Talking Through a Nanobody Against an XRE Family Regulator

The surface this binder covers is a mixed one: a greasy patch built from helices and a neighbouring loop, with polar and charged side chains around it. It belongs to an XRE family transcriptional regulator from Alteromonadales, a family whose members typically bind DNA through a helix-turn-helix fold. The binder is a nanobody, which reaches its target mainly through three loops, CDR1, CDR2 and CDR3. Everything here, the structures as well as the verdicts on binding, was computed from modelled complexes; nothing was measured.

The target sequence: MQVKSFFTERLKQARQSMKISQKDLGIKIGIDPGSASGRMNHYETGRHMPDIAILKKMATELNVPVNYFFCESEESATLACLIDKLDENGKRKLIQLLQAK
The starting nanobody: EVQLVESGGGLVQPGGSLRLSCAASGFTVLSANMAWFRQAPGKEREGVSGIAVLFGTTYYADSVKGRFTISSDNAKNTVYLQMNSLRPEDTAVYYCARFRPGGTDLDDLSEIAYWGKGTLVTVSS

Computed backbone of the complex, before any changes:
Amino acid sequence: MQVKSFFTERLKQARQSMKISQKDLGIKIGIDPGSASGRMNHYETGRHMPDIAILKKMATELNVPVNYFFCESEESATLACLIDKLDENGKRKLIQLLQAK
Amino acid sequence: EVQLVESGGGLVQPGGSLRLSCAASGFTVLSANMAWFRQAPGKEREGVSGIAVLFGTTYYADSVKGRFTISSDNAKNTVYLQMNSLRPEDTAVYYCARFRPGGTDLDDLSEIAYWGKGTLVTVSS
């Protein structure tokens, strides 16, 4: 019985949005070309969860922060991406805006 | 309540242009993967174009590449389909759609979470 995984949905969405195949992403993060497609498919179908080192490499290649993969809602995932693009001054301003509530 | 409201359909001559609009409410278009599908009389509903709005990535069925352009206006929470060089075979009811989280495949209707009501486009001499 599968349970929907935020990780698998986020990985697939980011990879397809960057127009990168499962094989190519696997190669770029250091998986042997002969097994890259199969291992990446196992990550995207939820058969295996990648370790932290692989997660960081995936995040870098997909131009998303690591926490993107674990956001429960599409809105939270979007916020994670937008916040990651702010410099520290922008992040401080956002904190002040949210605290004023 | 997720709602998708299409507009802009109508009658147009071959070679003409139309712009379809899909006004979304109940969610932020920026956070979603959105699509246009169409269904001609007697045929199955088929994918036309999609957009992963946050990433700016667009997709097109081969039959419309170079003629149709999908876009969004995030401030208006609206997705557009600009249809140029229209042909009689483009005649169909056009549906705005929102993918399920993680969905991106124009060839798999099961990846669609919400459908609009559709707008009719007729291309006729």

In the starting model, the binder's F55 in CDR2 sat among the target's A14, S17, V64 and Y68, with L54 beside it on T78 and C81. L30 in CDR1 also lay on T78. Around them were polar links: S31 to T78, N33 to Q13, T57 to the backbone of S17, and T104 to Q16. Two salt bridges, R98 to E74 and E111 to K12, completed the picture. Each round changed one or two residues of the best design so far.

The first round joined two neighbours in CDR3, P101F/G102S. P101 had rested on the target's E74, while G102 made only slight contact with E9, K12 and Q13. The pair was predicted to be neutral, so the starting design stayed in place. F101 merely grazed E9 and E74, while S102 hydrogen-bonded to E9 and lay against Q13. Perhaps an aromatic ring gains little beside acidic side chains.

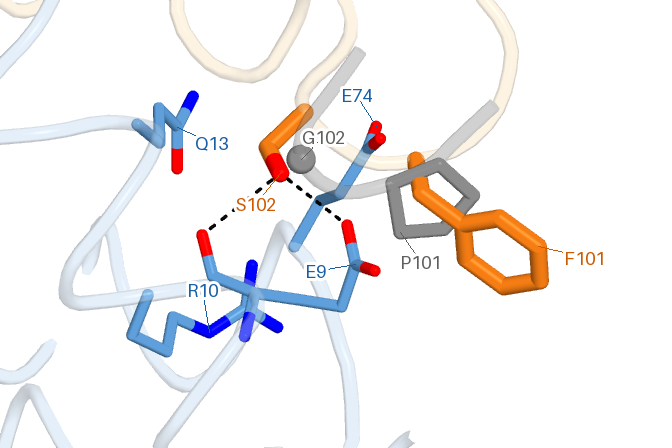
P101F/G102S near the target's E9, R10, Q13 and E74, with the old side chains in gray, the new ones in orange and the target's residues in blue. Here and below, any dashes link polar atoms that lie close in one sampled model; the text counts only contacts that most of the models share.

The next round returned to the same proline with P101M, again starting from a residue that leaned on E74. Little change in binding was expected, and the mutation was not kept. M101 reached more of the target, touching F6, E9, R10 and E74, but the binder's R98 lost its salt bridge with E74. The gain and the loss may have offset each other.

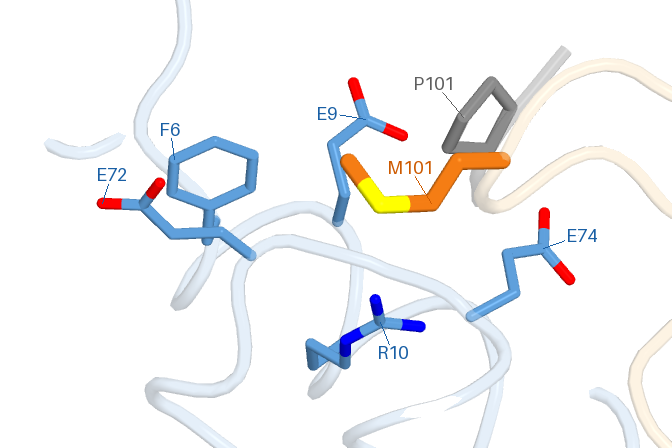
P101M beside the target's F6, E9, R10, E72 and E74.

Then came S31T/R98Q, spanning CDR1 and CDR3. S31 had packed against E74 and E75 and hydrogen-bonded to T78; R98 held the salt bridge with E74. The double mutant was predicted to bind far more weakly, and it was dropped. The model found no reliable placement for either new residue. Glutamine carries no charge, so it could not replace the salt bridge, but the round cannot say which mutation did the harm.

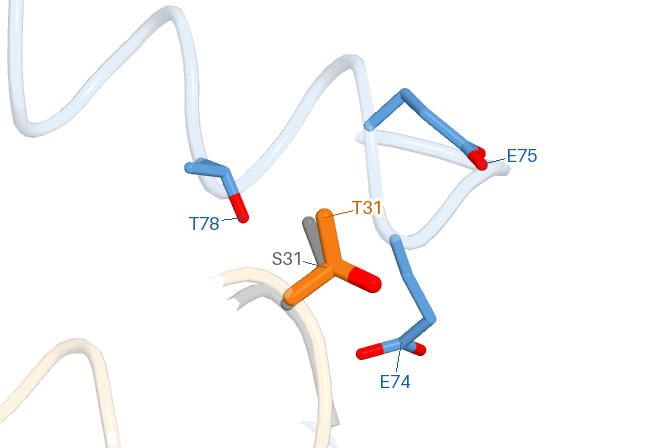
S31T, one of this round's two mutations, near the target's E74, E75 and T78.

P101F was then tried without its earlier partner, replacing the proline that sat on E74. The prediction was neutral once more, and the best design so far did not change. This time F101 lay against E9, R10, Q13 and E74. More contact brought no expected gain, possibly because these polar and charged neighbours offer a greasy ring little.

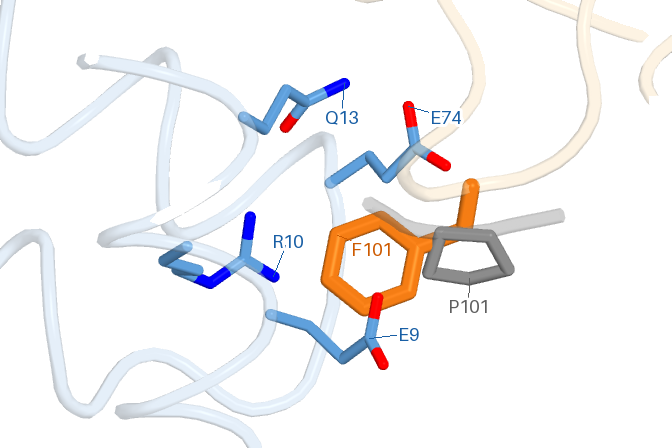
P101F alone, with the target's E9, R10, Q13 and E74.

Attention moved to CDR2 with L54I, a mutation of the leucine resting on T78 and C81. It is predicted to be deleterious, and L54 was retained. I54 had no dependable position in the model. Leucine and isoleucine are equally greasy and equal in size, so the likely difference is shape: isoleucine branches closer to the backbone.

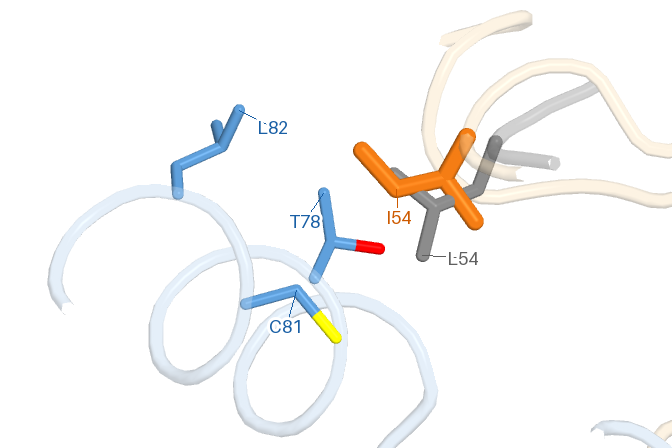
L54I near the target's T78, C81 and L82.

The same swap was made in CDR1: L30I, where the leucine had packed on T78. Here the mutation is expected to help, and it became the best design so far. I30 settled on L82 and the whole pose shifted. N33 now hydrogen-bonded to S17, A52 packed on S17, and F55 added M18. In exchange, S31 and P101 left E74, and T57 no longer packed on S17. The new shape at position 30 may favour this rearranged pose.

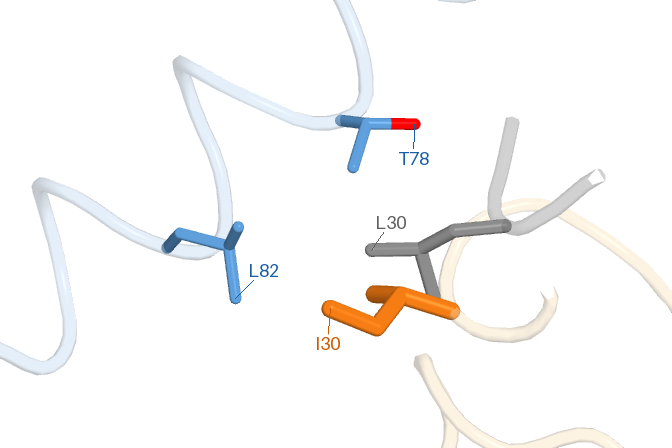
L30I beside the target's T78 and L82.

T28N/V53I followed, one mutation in CDR1 and one in CDR2. Neither T28 nor V53 had any steady contact with the target. Even so, the pair was predicted to bind more tightly, and both mutations were carried forward. N28 and I53 made no steady contact either; the one recorded gain was T57 packing on K19. The contacts don't explain the improvement, nor do they show which mutation mattered.

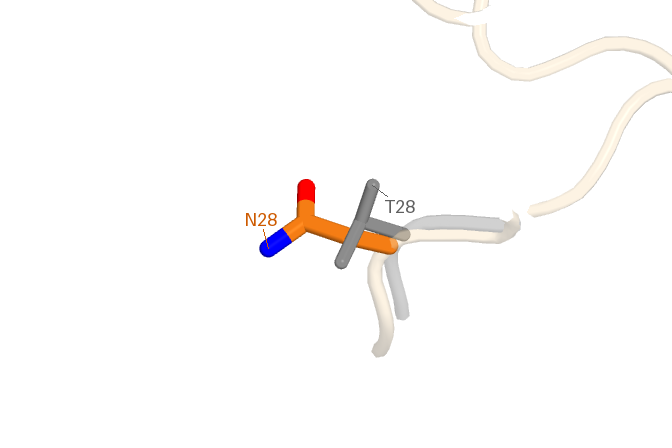
T28N, at a position with no target residue close enough to be drawn.

Back in CDR3, the next round tested P101H/G102N. After the shift in pose, P101 packed on Q13, and G102 lightly touched Q13, Q16 and S17. The pair is predicted to hurt binding, so neither was kept. H101 only brushed E9 and Q13, although N102 packed on Q13 and hydrogen-bonded to E74. T57 also exchanged K19 for M18. The added polar contact evidently did not make up for whatever was lost.

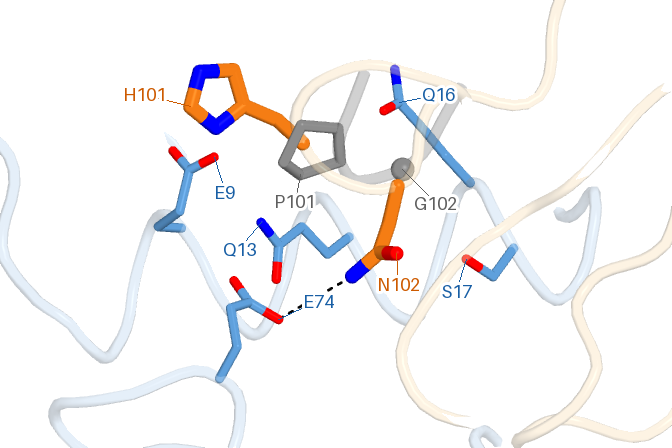
P101H/G102N near the target's E9, Q13, Q16, S17 and E74.

I30F/S31N changed two adjacent CDR1 residues. I30 had packed on L82, and S31 had hydrogen-bonded to T78. The outcome was predicted weaker binding, leaving the best design so far as it was. F30 stayed on L82, and N31's side chain bonded to both T78 and the backbone of E74. Yet L54 lost T78 and F55 lost Y68. The larger aromatic ring may have disturbed its greasy neighbours.

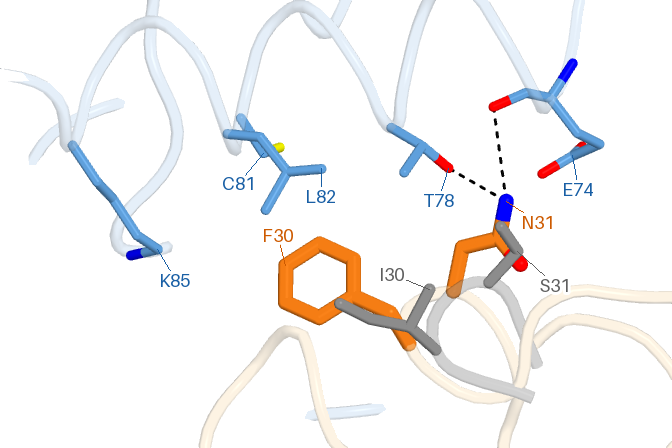
I30F/S31N with the target's E74, T78, C81, L82 and K85.

With I30L, the isoleucine on L82 was turned back into the original leucine, now in the improved background. The reversal is expected to hurt, and I30 remained. L30 packed on both T78 and L82, so it touched more of the target, not less. Side-chain shape is again the plausible reason, since greasiness and size hardly differ.

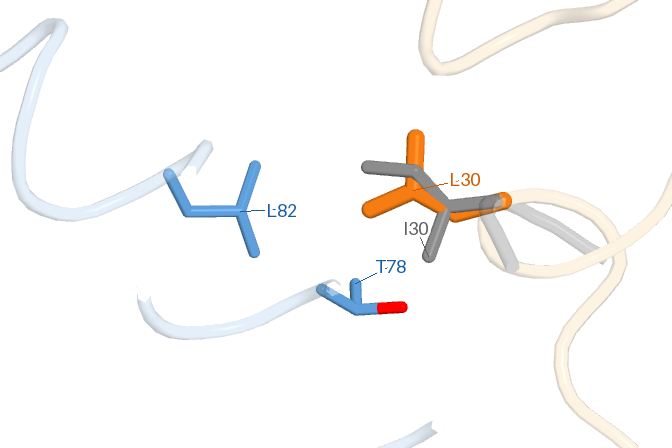
I30L beside the target's T78 and L82.

S31Q/F55I came next. S31 held its hydrogen bond to T78, and F55 filled a pocket lined by A14, S17, M18, V64 and Y68. Together the mutations were predicted to be deleterious, and they were set aside. Q31 bonded to E75 and T78 and packed on T78. I55 kept only S17 and M18, plus a hydrogen bond from its own backbone to N63. T104 gained a backbone bond to K19, while T57 lost K19 and P101 lost Q13. A smaller, non-aromatic side chain probably fills that pocket less well, though S31Q may have contributed.

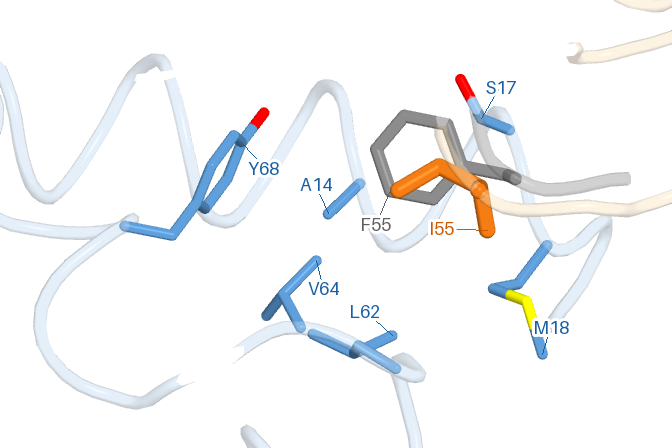
F55I, one of this round's two mutations, near the target's A14, S17, M18, L62, V64 and Y68.

Both central CDR2 residues changed in L54P/F55L. L54 had covered T78 and C81, and F55 the same five-residue pocket. Binding was predicted to be far weaker, and the design was not adopted. Neither P54 nor L55 could be placed with any certainty. Proline is rigid and leucine lacks the aromatic ring, so either change could have weakened the greasy core.

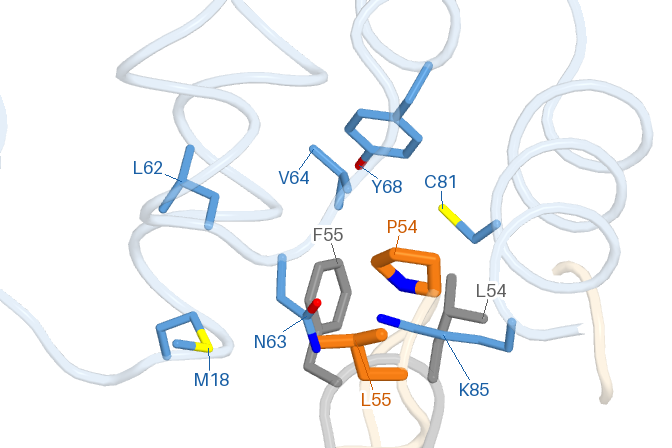
L54P/F55L with the target's M18, L62, N63, V64, Y68, C81 and K85.

T57V/Y59H tested the far side of CDR2. T57 had packed on K19, with its side chain hydrogen-bonded to the backbone of S17; Y59 also packed on K19. This pair is predicted to be beneficial, and it became the best design so far. V57 moved onto M18, H59 stayed on K19, and F55 gave up Y68. Greasy valine against greasy methionine is a sensible match, but the two mutations were never separated.

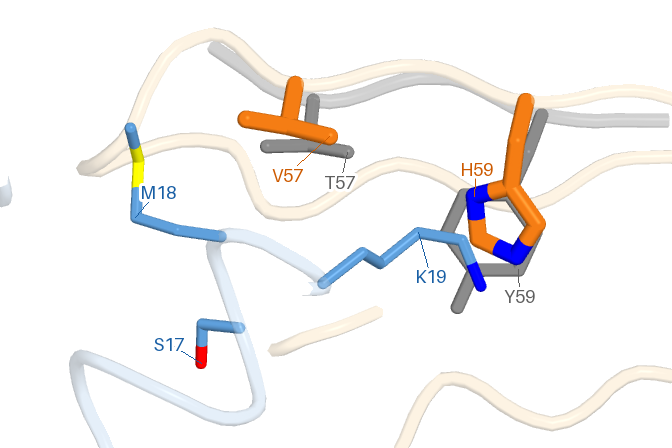
T57V/Y59H near the target's S17, M18 and K19.

I30M/L54R then altered two greasy contacts, I30 on L82 and L54 on T78 and C81. It was expected to hurt badly, and was rejected. M30 packed on T78 and L82. R54 formed a salt bridge with E74, bonded to that residue's backbone and to T78, and still touched C81, but it also lay near R10, another positive charge. A52 lost S17, and F55 traded M18 for Y68. A charged side chain probably suits this greasy spot poorly, even with E74 in reach.

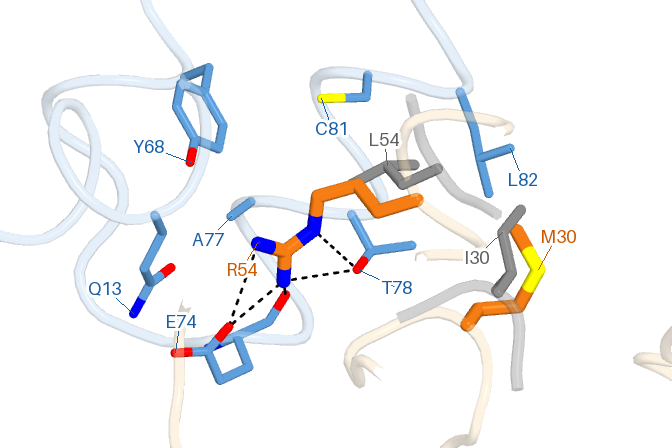
I30M/L54R with the target's Q13, Y68, E74, A77, T78, C81 and L82.

N33G/T104G trimmed CDR1 and CDR3 at once. N33 had hydrogen-bonded to S17, and T104 had packed on S17 and K19. The prediction was strongly deleterious, so both residues stayed. The model gave no trustworthy position for either glycine. With no side chain, glycine cannot supply the contacts that were removed, though the share owed to each mutation is unknown.

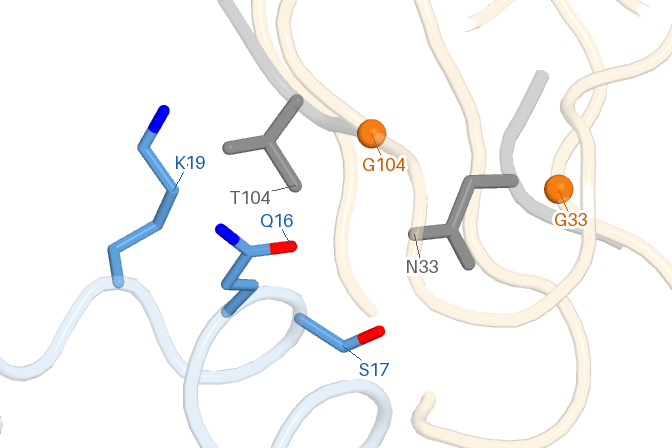
N33G/T104G near the target's Q16, S17 and K19.

A52H/G102Q went the other way, adding bulk. A52 had packed on S17, and G102 had lightly touched Q13, Q16 and S17. This too was predicted to bind far more weakly and was discarded. Neither new side chain found a settled place. Crowding is a reasonable guess, but the pair cannot tell us where.

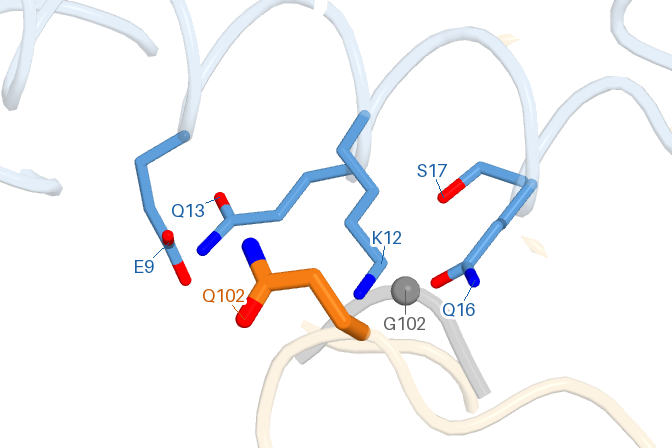
G102Q, one of this round's two mutations, laid onto the earlier design's pose near the target's E9, K12, Q13, Q16 and S17.

That was the last round. The overall best was the design carrying T28N, L30I, V53I, T57V and Y59H, predicted to bind far more tightly than the starting nanobody.

The final sequence: EVQLVESGGGLVQPGGSLRLSCAASGFNVISANMAWFRQAPGKEREGVSGIAILFGVTHYADSVKGRFTISSDNAKNTVYLQMNSLRPEDTAVYYCARFRPGGTDLDDLSEIAYWGKGTLVTVSS

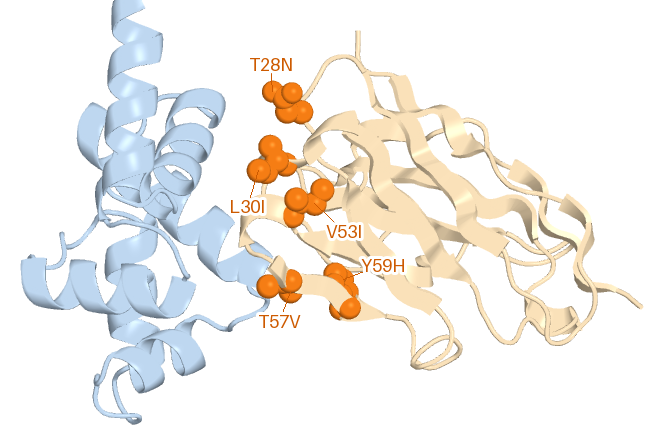
The whole final complex, with the target in pale blue, the binder in pale orange, and the side chains that differ from the start as orange spheres.

So what does this target want from a binder? The predictions favor a greasy centre in CDR2: leucine at 54, over the target's T78 and C81, and phenylalanine at 55, among A14, S17, M18 and V64. L54I alone was predicted to hurt, and every other change at these two positions came in a losing pair. At 30, isoleucine on L82 is the choice, with leucine predicted worse in both direct comparisons. Valine at 57, on M18, and histidine at 59, on K19, are favored as a pair.

Around that centre, small or polar residues seem to serve best: S31 bonded to T78, N33 bonded to S17, A52 against S17, and T104 against S17 and K19. Their replacements all arrived in pairs, so this advice is less certain. Position 101 tolerated phenylalanine and methionine in the starting design without expected gain, so proline on Q13 can stay. N28 and I53 helped together for reasons the contacts don't show. What to avoid, on these predictions, is charge at 54, lost side chains at 33 and 104, added bulk at 52 and 102, and the assumption that more contacts must mean tighter binding.